Biochemist: The target is 1-(5-phosphoribosyl)-5-[(5-phosphoribosylamino)methylideneamino]imidazole-4-carboxamideisomerase, with this sequence: MLIPSIDLMGGKIVQLVQGEKKAFETTDFDAWCERFAGFPMVQLIDLDAAKRQGDNRELIANIVLRLPCQVGGGVRDADVAERLLAIGAKRVIVGSSYIRDGRVDVDFARGLAERCGTDRVIAAIDSREGFVAVRGWQESVPITAGEMIAALTPYVGGFLYTHVDTEGLLVGFPTDIARRLRTLTEKQLIAAGGIRSQEEIDELDGIGVDAVVGMAIYTGKLVVKGNS

The starting minibinder is: MISKEEFKERLLELFERIGRRDRRIRREVAEAIRENVIPALRLALFELWKAMRKAIKDPEERKRYSRRIVELWESPDPDDDDR

A model of the two together, with the target as the first chain:
Amino acid sequence: MLIPSIDLMGGKIVQLVQGEKKAFETTDFDAWCERFAGFPMVQLIDLDAAKRQGDNRELIANIVLRLPCQVGGGVRDADVAERLLAIGAKRVIVGSSYIRDGRVDVDFARGLAERCGTDRVIAAIDSREGFVAVRGWQESVPITAGEMIAALTPYVGGFLYTHVDTEGLLVGFPTDIARRLRTLTEKQLIAAGGIRSQEEIDELDGIGVDAVVGMAIYTGKLVVKGNS
Amino acid sequence: MISKEEFKERLLELFERIGRRDRRIRREVAEAIRENVIPALRLALFELWKAMRKAIKDPEERKRYSRRIVELWESPDPDDDDR
């Protein structure tokens, strides 16, 4: 399944290269929300909240009323997660808050699942060269994506694996990694990073992996319609 | 340098010989190793991975080494069924 992404920064839709360099921006929210209408899920990320440099709360509230969203960025505790769900988010994406002192914080994961409902939570397990990356991908931790999956599967509805090595570069996603991770859980598995074509999306779908796509959509390399 | 798997096997064999008379003592010793020794070795391997990543400039070679390290890292512990 294709999941288009909306990333918010400074009150605008943006696309970043490697999480840092702005390559696209627009204020035409109506056009993009209409373009993504009819998709079963849209990813919505608040990059300002993630960086603790403000937020886009009003934009998020408006977009979740129009589109079925999985919402991430700055979701650091159950109170934030519950508020996002209450305003209409379908699910919430939680990343580095699962990790404490280089280990998976299972007590946090259990508490979040109890407060929000297991099926309402997605664990982000962004990885670089096999190890989970945190702090805006600037730091690797001694945990693999597989270890995150093993520890968190009882407490989440799915996993978002971003292959940091390819994110924003339109060079393709390494499907062999998705095949390996697919065998580790029955929960939803979502791939992101470098996906550029419908062929790649179809290959991932054939192994039971959904695809988050950003840059390829906004640059026009991938033409999408909300009827799939 | 012995593999993580060889090191784990040698340690487990030693502790089985030591704790053979009392299953509770053997389990307690194995648990202490899993909680204290193995995590320290994993952190040392992680620091080695970071150093090797900086030293290896060829992206394809770096991928091959990282994949091998992750495979060793994710090797299952012997007989976790006792836990």

Structural biologist: Every structure here is a model, so each effect on binding is a prediction rather than a measurement.

Biochemist: What happens when the binder takes W to M at position 49 and R to N at position 62?

Structural biologist: Predicted binding is weaker. Helix 3 loses a large aromatic ring and helix 4 a positive charge, but neither version docks reliably, so no contact explains it. The parent sequence stays.

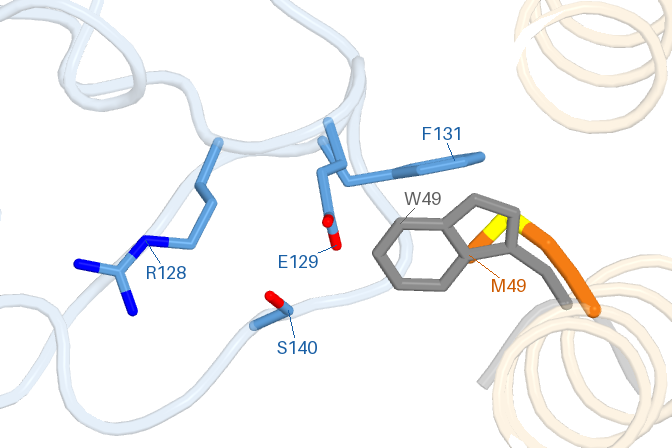
W to M at position 49, with the old side chain gray, the new one orange and target residues R128, E129, F131 and S140 blue. Here and below, any dashes link polar atoms that lie close in one sampled model; a bond that most other predictions lack is treated as absent in the text.

Biochemist: And F to L at position 46, in helix 3?

Structural biologist: Computed binding goes down, and the swap is dropped. Leucine is hydrophobic but lacks phenylalanine's flat face, which may matter, though the docking remains uncertain.

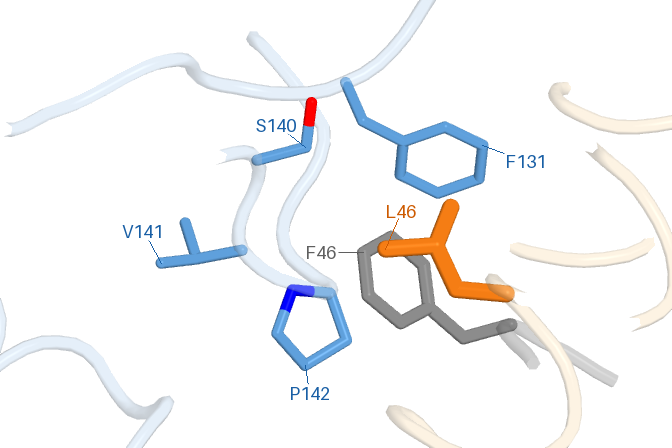
F to L at position 46, with target F131, S140, V141 and P142.

Biochemist: What about F to M at position 46?

Structural biologist: Predicted binding is about the same. Flexible methionine may stand in for a ring better than branched leucine, but there are no dependable contacts to confirm that. F46 stays.

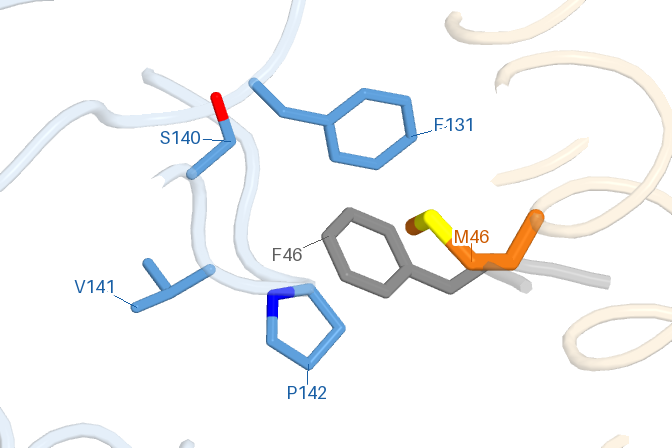
F to M at position 46, with target F131, S140, V141 and P142.

Biochemist: How do R to N at position 42 and R to K at position 62 fare together?

Structural biologist: This design is less likely to bind, by the model, and is set aside. Helix 3 loses a charge while helix 4 keeps one in a different shape. The binder's placement is still unresolved.

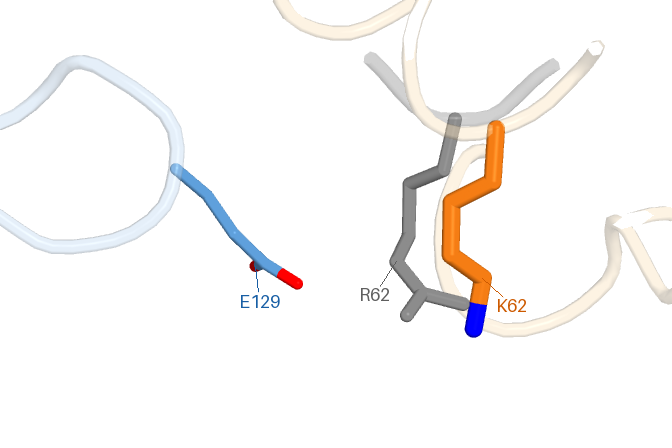
R to K at position 62, with target E129.

Biochemist: And R to K at position 42?

Structural biologist: Computed binding holds about level. The lysine forms a salt bridge with target E147, where the parent had no trustworthy placement. That pairing brings no clear gain, so R42 remains.

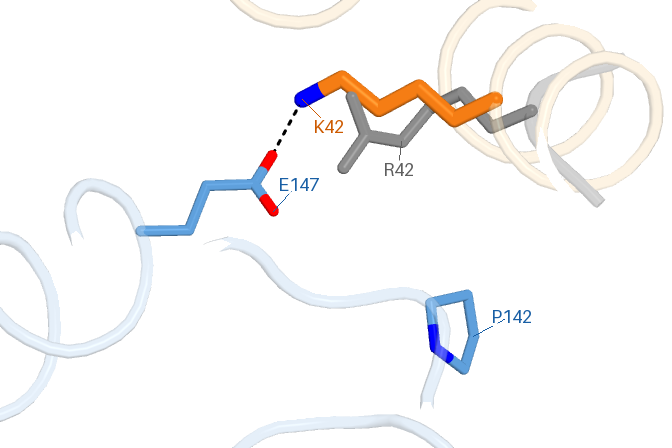
R to K at position 42, with target P142 and E147.

Biochemist: What does R to N at position 42 do alone?

Structural biologist: The modelled interaction hardly changes, and the parent stands. Docking is uncertain, but the charge seems dispensable in this background. The earlier paired loss therefore probably involves K62, alone or in combination.

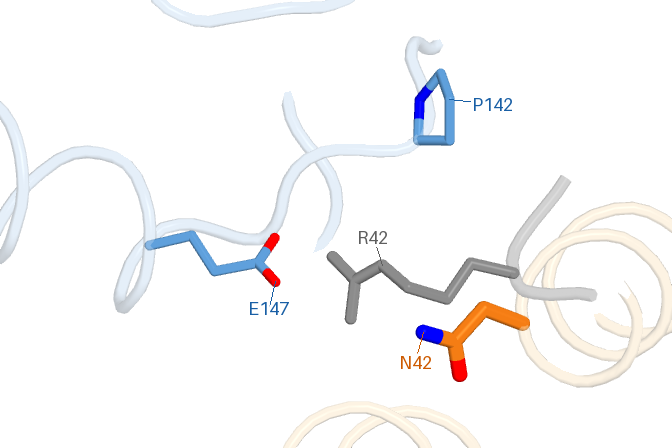
R to N at position 42, with target P142 and E147.

Biochemist: How about F to E at position 46?

Structural biologist: The modelled interaction gets weaker, so F46 is retained. A charged carboxylate is costly to bury where a ring might sit, though no settled complex backs that explanation.

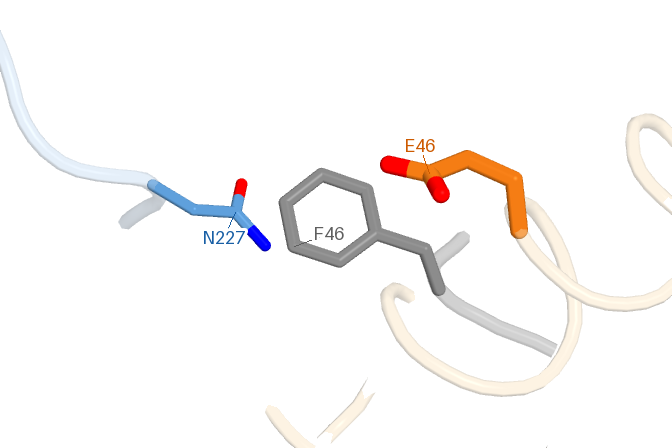
F to E at position 46, with target N227 and the old binder laid onto the new pose.

Biochemist: And F to I at position 46?

Structural biologist: Predicted binding is weaker, and this swap is discarded too. The docking offers no explanation, but with leucine also losing, hydrophobicity alone appears insufficient here.

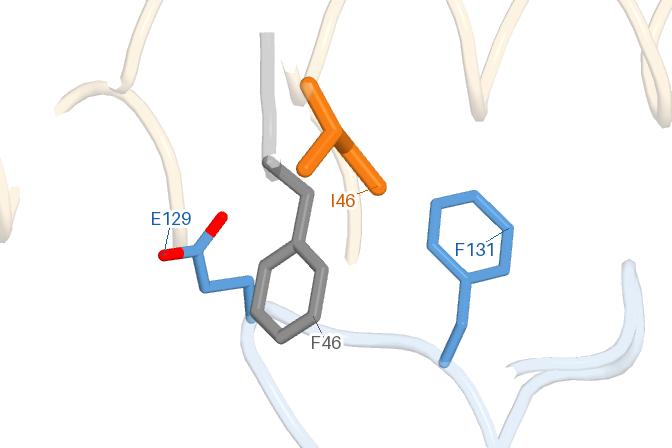
F to I at position 46, with target E129 and F131 and the old binder overlaid on the new pose.

Biochemist: What comes of R to N at position 42 with F to N at position 46?

Structural biologist: Computed binding goes down, and neither is kept. There is still no reliable interface. Since N42 alone is neutral, suspicion falls on the small, polar replacement for F46.

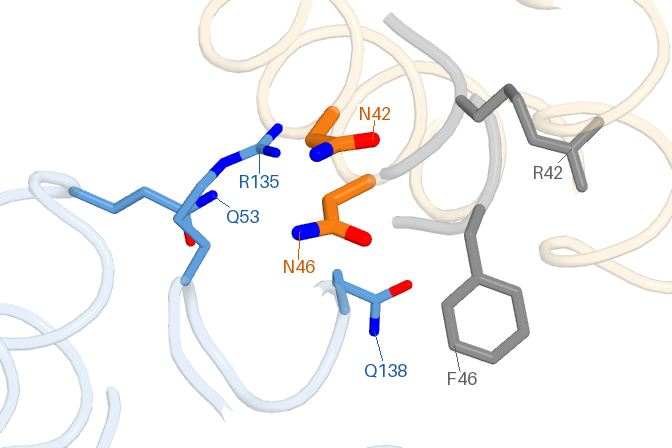
F to N at position 46 and R to N at position 42, with target Q53, R135 and Q138 and the old binder overlaid on the new pose.

Biochemist: And F to K at position 46 with V to Q at position 70?

Structural biologist: By the model, the design is less likely to bind, so the parent continues. Helices 3 and 4 each trade a hydrophobic side chain for a polar one. With placement uncertain, I can't divide the blame.

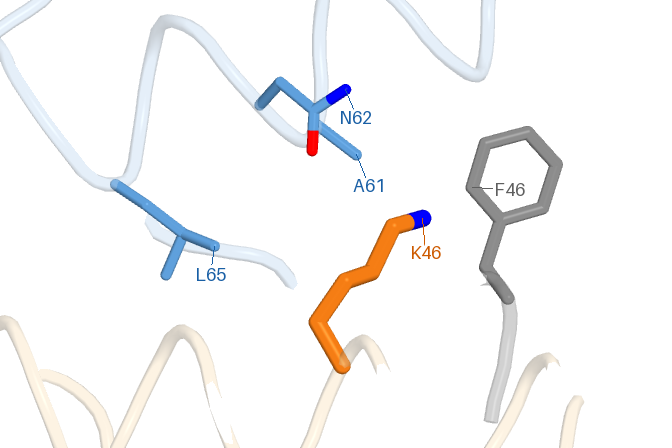
F to K at position 46, with target A61, N62 and L65 and the old binder overlaid on the new pose.

Biochemist: What about W to V at position 49 and E to F at position 74?

Structural biologist: The modelled interaction gets weaker, and both are dropped. Helix 3 loses a ring and helix 4 gains one, without any dependable docking. Both designs lacking W49 lose, though each carries another swap.

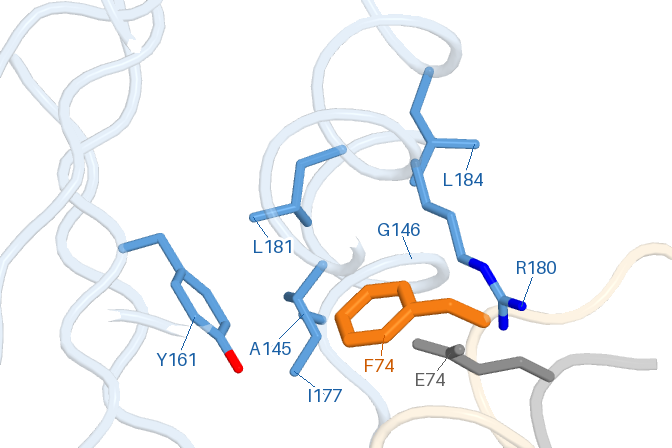
E to F at position 74, with target A145, G146, Y161, I177, R180, L181 and L184 and the old binder overlaid on the new pose.

Biochemist: How do S to L at position 66 and D to R at position 79 do?

Structural biologist: Predicted binding is stronger, and this becomes the parent sequence. The binder now has a defined placement, with L66 in helix 4 resting against target E129. Leucine may cover that glutamate's carbon stem better than serine could. R79, in helix 5, makes no lasting target contact, but the two swaps' effects aren't separated.

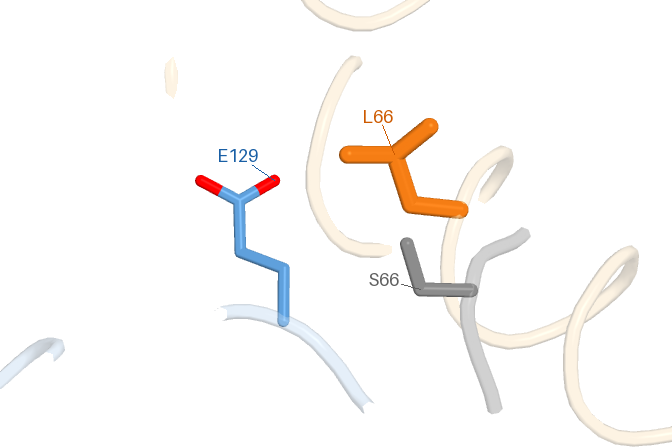
S to L at position 66, with target E129.

Biochemist: And E to I at position 28?

Structural biologist: Computed binding goes up by a large margin, and I28 joins the parent. Neither residue at this helix 2 site steadily touches the target, so contacts don't explain it. Isoleucine might stabilize the binder's own fold, or removing a negative charge might help.

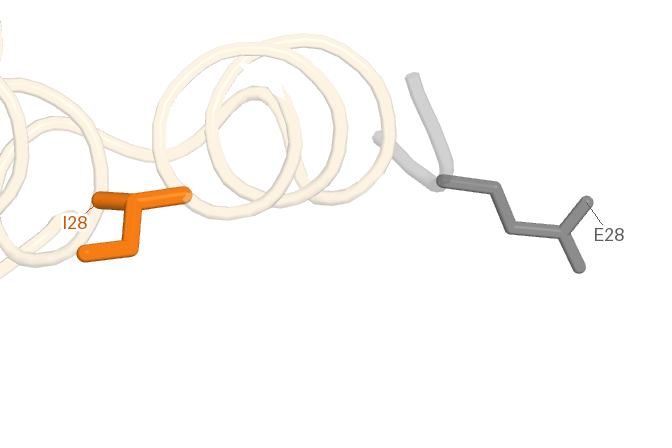
E to I at position 28, with the old binder overlaid on the new pose and no target residue close enough to draw.

Biochemist: What does K to E at position 50 do?

Structural biologist: Predicted binding is far weaker, so K50 stays. This helix 3 lysine has no consistent target partner, yet with glutamate the binder loses its defined placement. Perhaps the reversed charge is repelled by acidic target residues such as E129, or disturbs the binder itself.

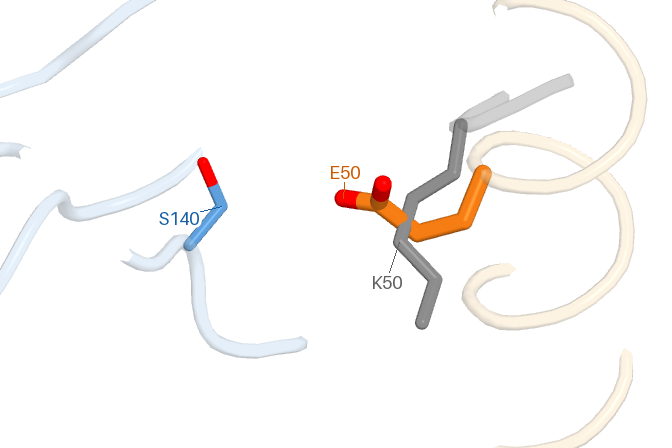
K to E at position 50, with target S140.

Biochemist: How about K to R at position 4 with I to M at position 38?

Structural biologist: The modelled interaction gets stronger, and both carry forward. These sites, in helices 1 and 3, have no persistent target contact before or after. The effect is presumably indirect and can't be assigned to either swap.

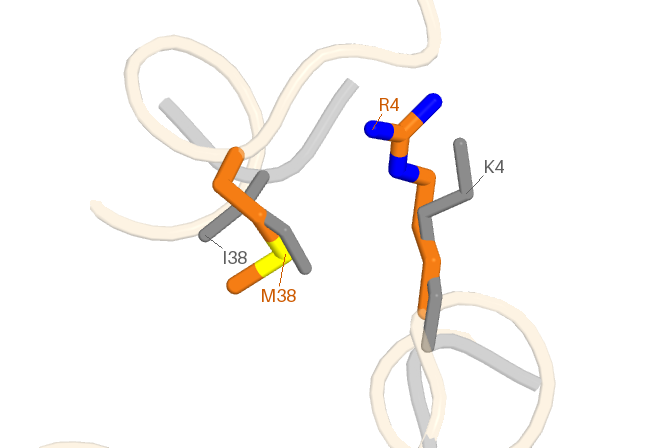
K to R at position 4 and I to M at position 38, with no target residue close enough to draw.

Biochemist: And F to L at position 15?

Structural biologist: Computed binding is essentially unchanged, and F15 remains. Neither side chain in helix 1 engages the target, and the smaller hydrophobic one seems tolerated.

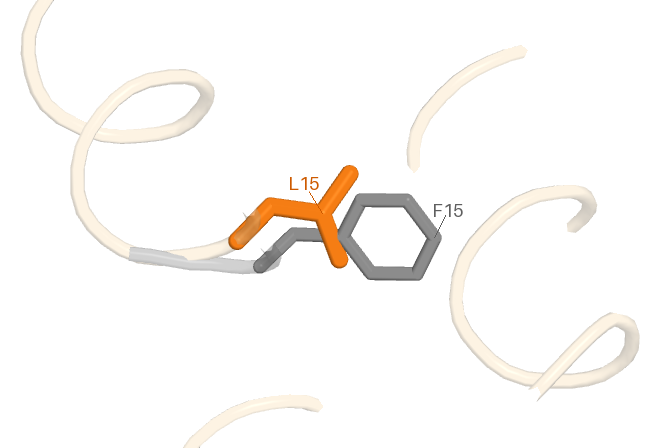
F to L at position 15, with no target residue close enough to draw.

Biochemist: What about P to A at position 76?

Structural biologist: The design is about as likely to bind, by the model, so the parent is kept. Neither residue in this loop holds onto the target, and proline's rigidity appears to matter little.

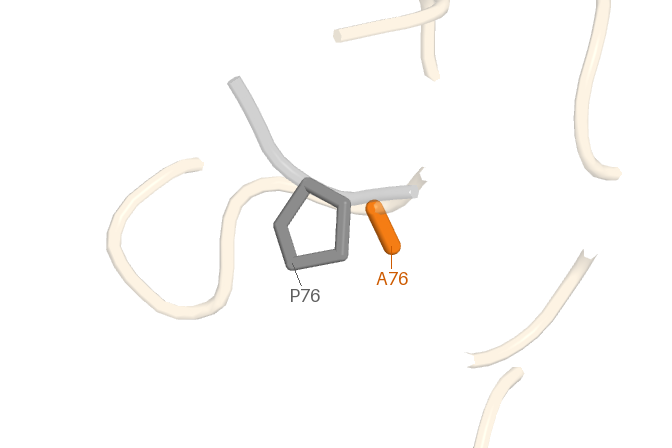
P to A at position 76, with no target residue close enough to draw.

Biochemist: And A to E at position 30?

Structural biologist: Computed binding goes down sharply, and A30 is retained. This helix 2 site makes no steady target contact either way, but the interface shifts. Binder R62 gains a salt bridge with target E129, while binder V70 loses its packing against target F131. The larger, charged residue may disturb the helices' arrangement, at a cost the new bridge doesn't repay.

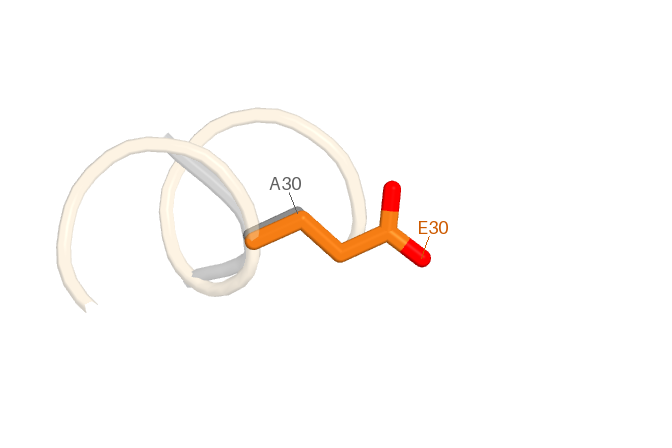
A to E at position 30, with the old binder overlaid on the new pose and no target residue close enough to draw.

Biochemist: Which design is best overall?

Structural biologist: The one carrying R4, I28, M38, L66 and R79. Its predicted binding is far stronger than the start's, with a confidently modelled interface: MISREEFKERLLELFERIGRRDRRIRRIVAEAIRENVMPALRLALFELWKAMRKAIKDPEERKRYLRRIVELWESPDPRDDDR

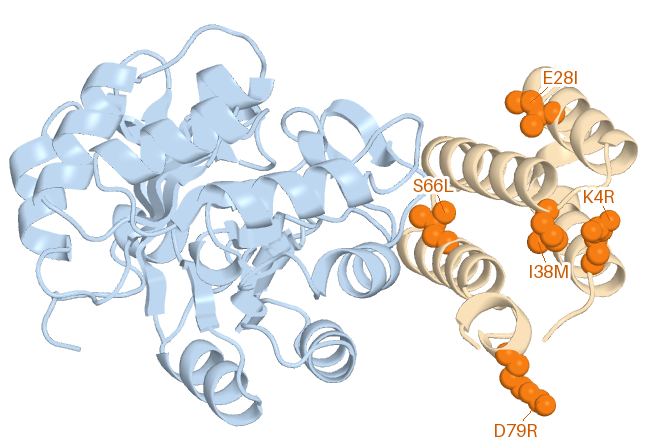
The whole final complex, with the target pale blue, the binder pale orange and side chains that differ from the start as orange spheres.

Biochemist: So what does this target want from a binder?

Structural biologist: The predictions favor aromatic side chains on helices 3 and 4, gathered around target F131. Binder F46 lies against target F131, S140, V141 and P142. Binder W49 contacts target E129, F131 and S140 and hydrogen-bonds to the E129 backbone. Binder W73 meets target F131, P142 and E147, hydrogen-bonding to that glutamate. Aliphatic residues extend the patch, with binder L66 on target E129 and binder V70 on target G130 and F131.

Polar groups complete it. Binder E74 touches and hydrogen-bonds to target T144, and binder R42 forms a salt bridge with target E147, although lysine or asparagine does about as well in the starting background. Binder R53 sits near target R128, a like-charge pairing that no swap tests.

The models disfavor leucine, isoleucine and glutamate at binder position 46, where only methionine matches phenylalanine, though those comparisons come from uncertain docking. They also strongly favor isoleucine at 28, alanine at 30 and lysine at 50 over glutamate, even though none of these steadily touches the target.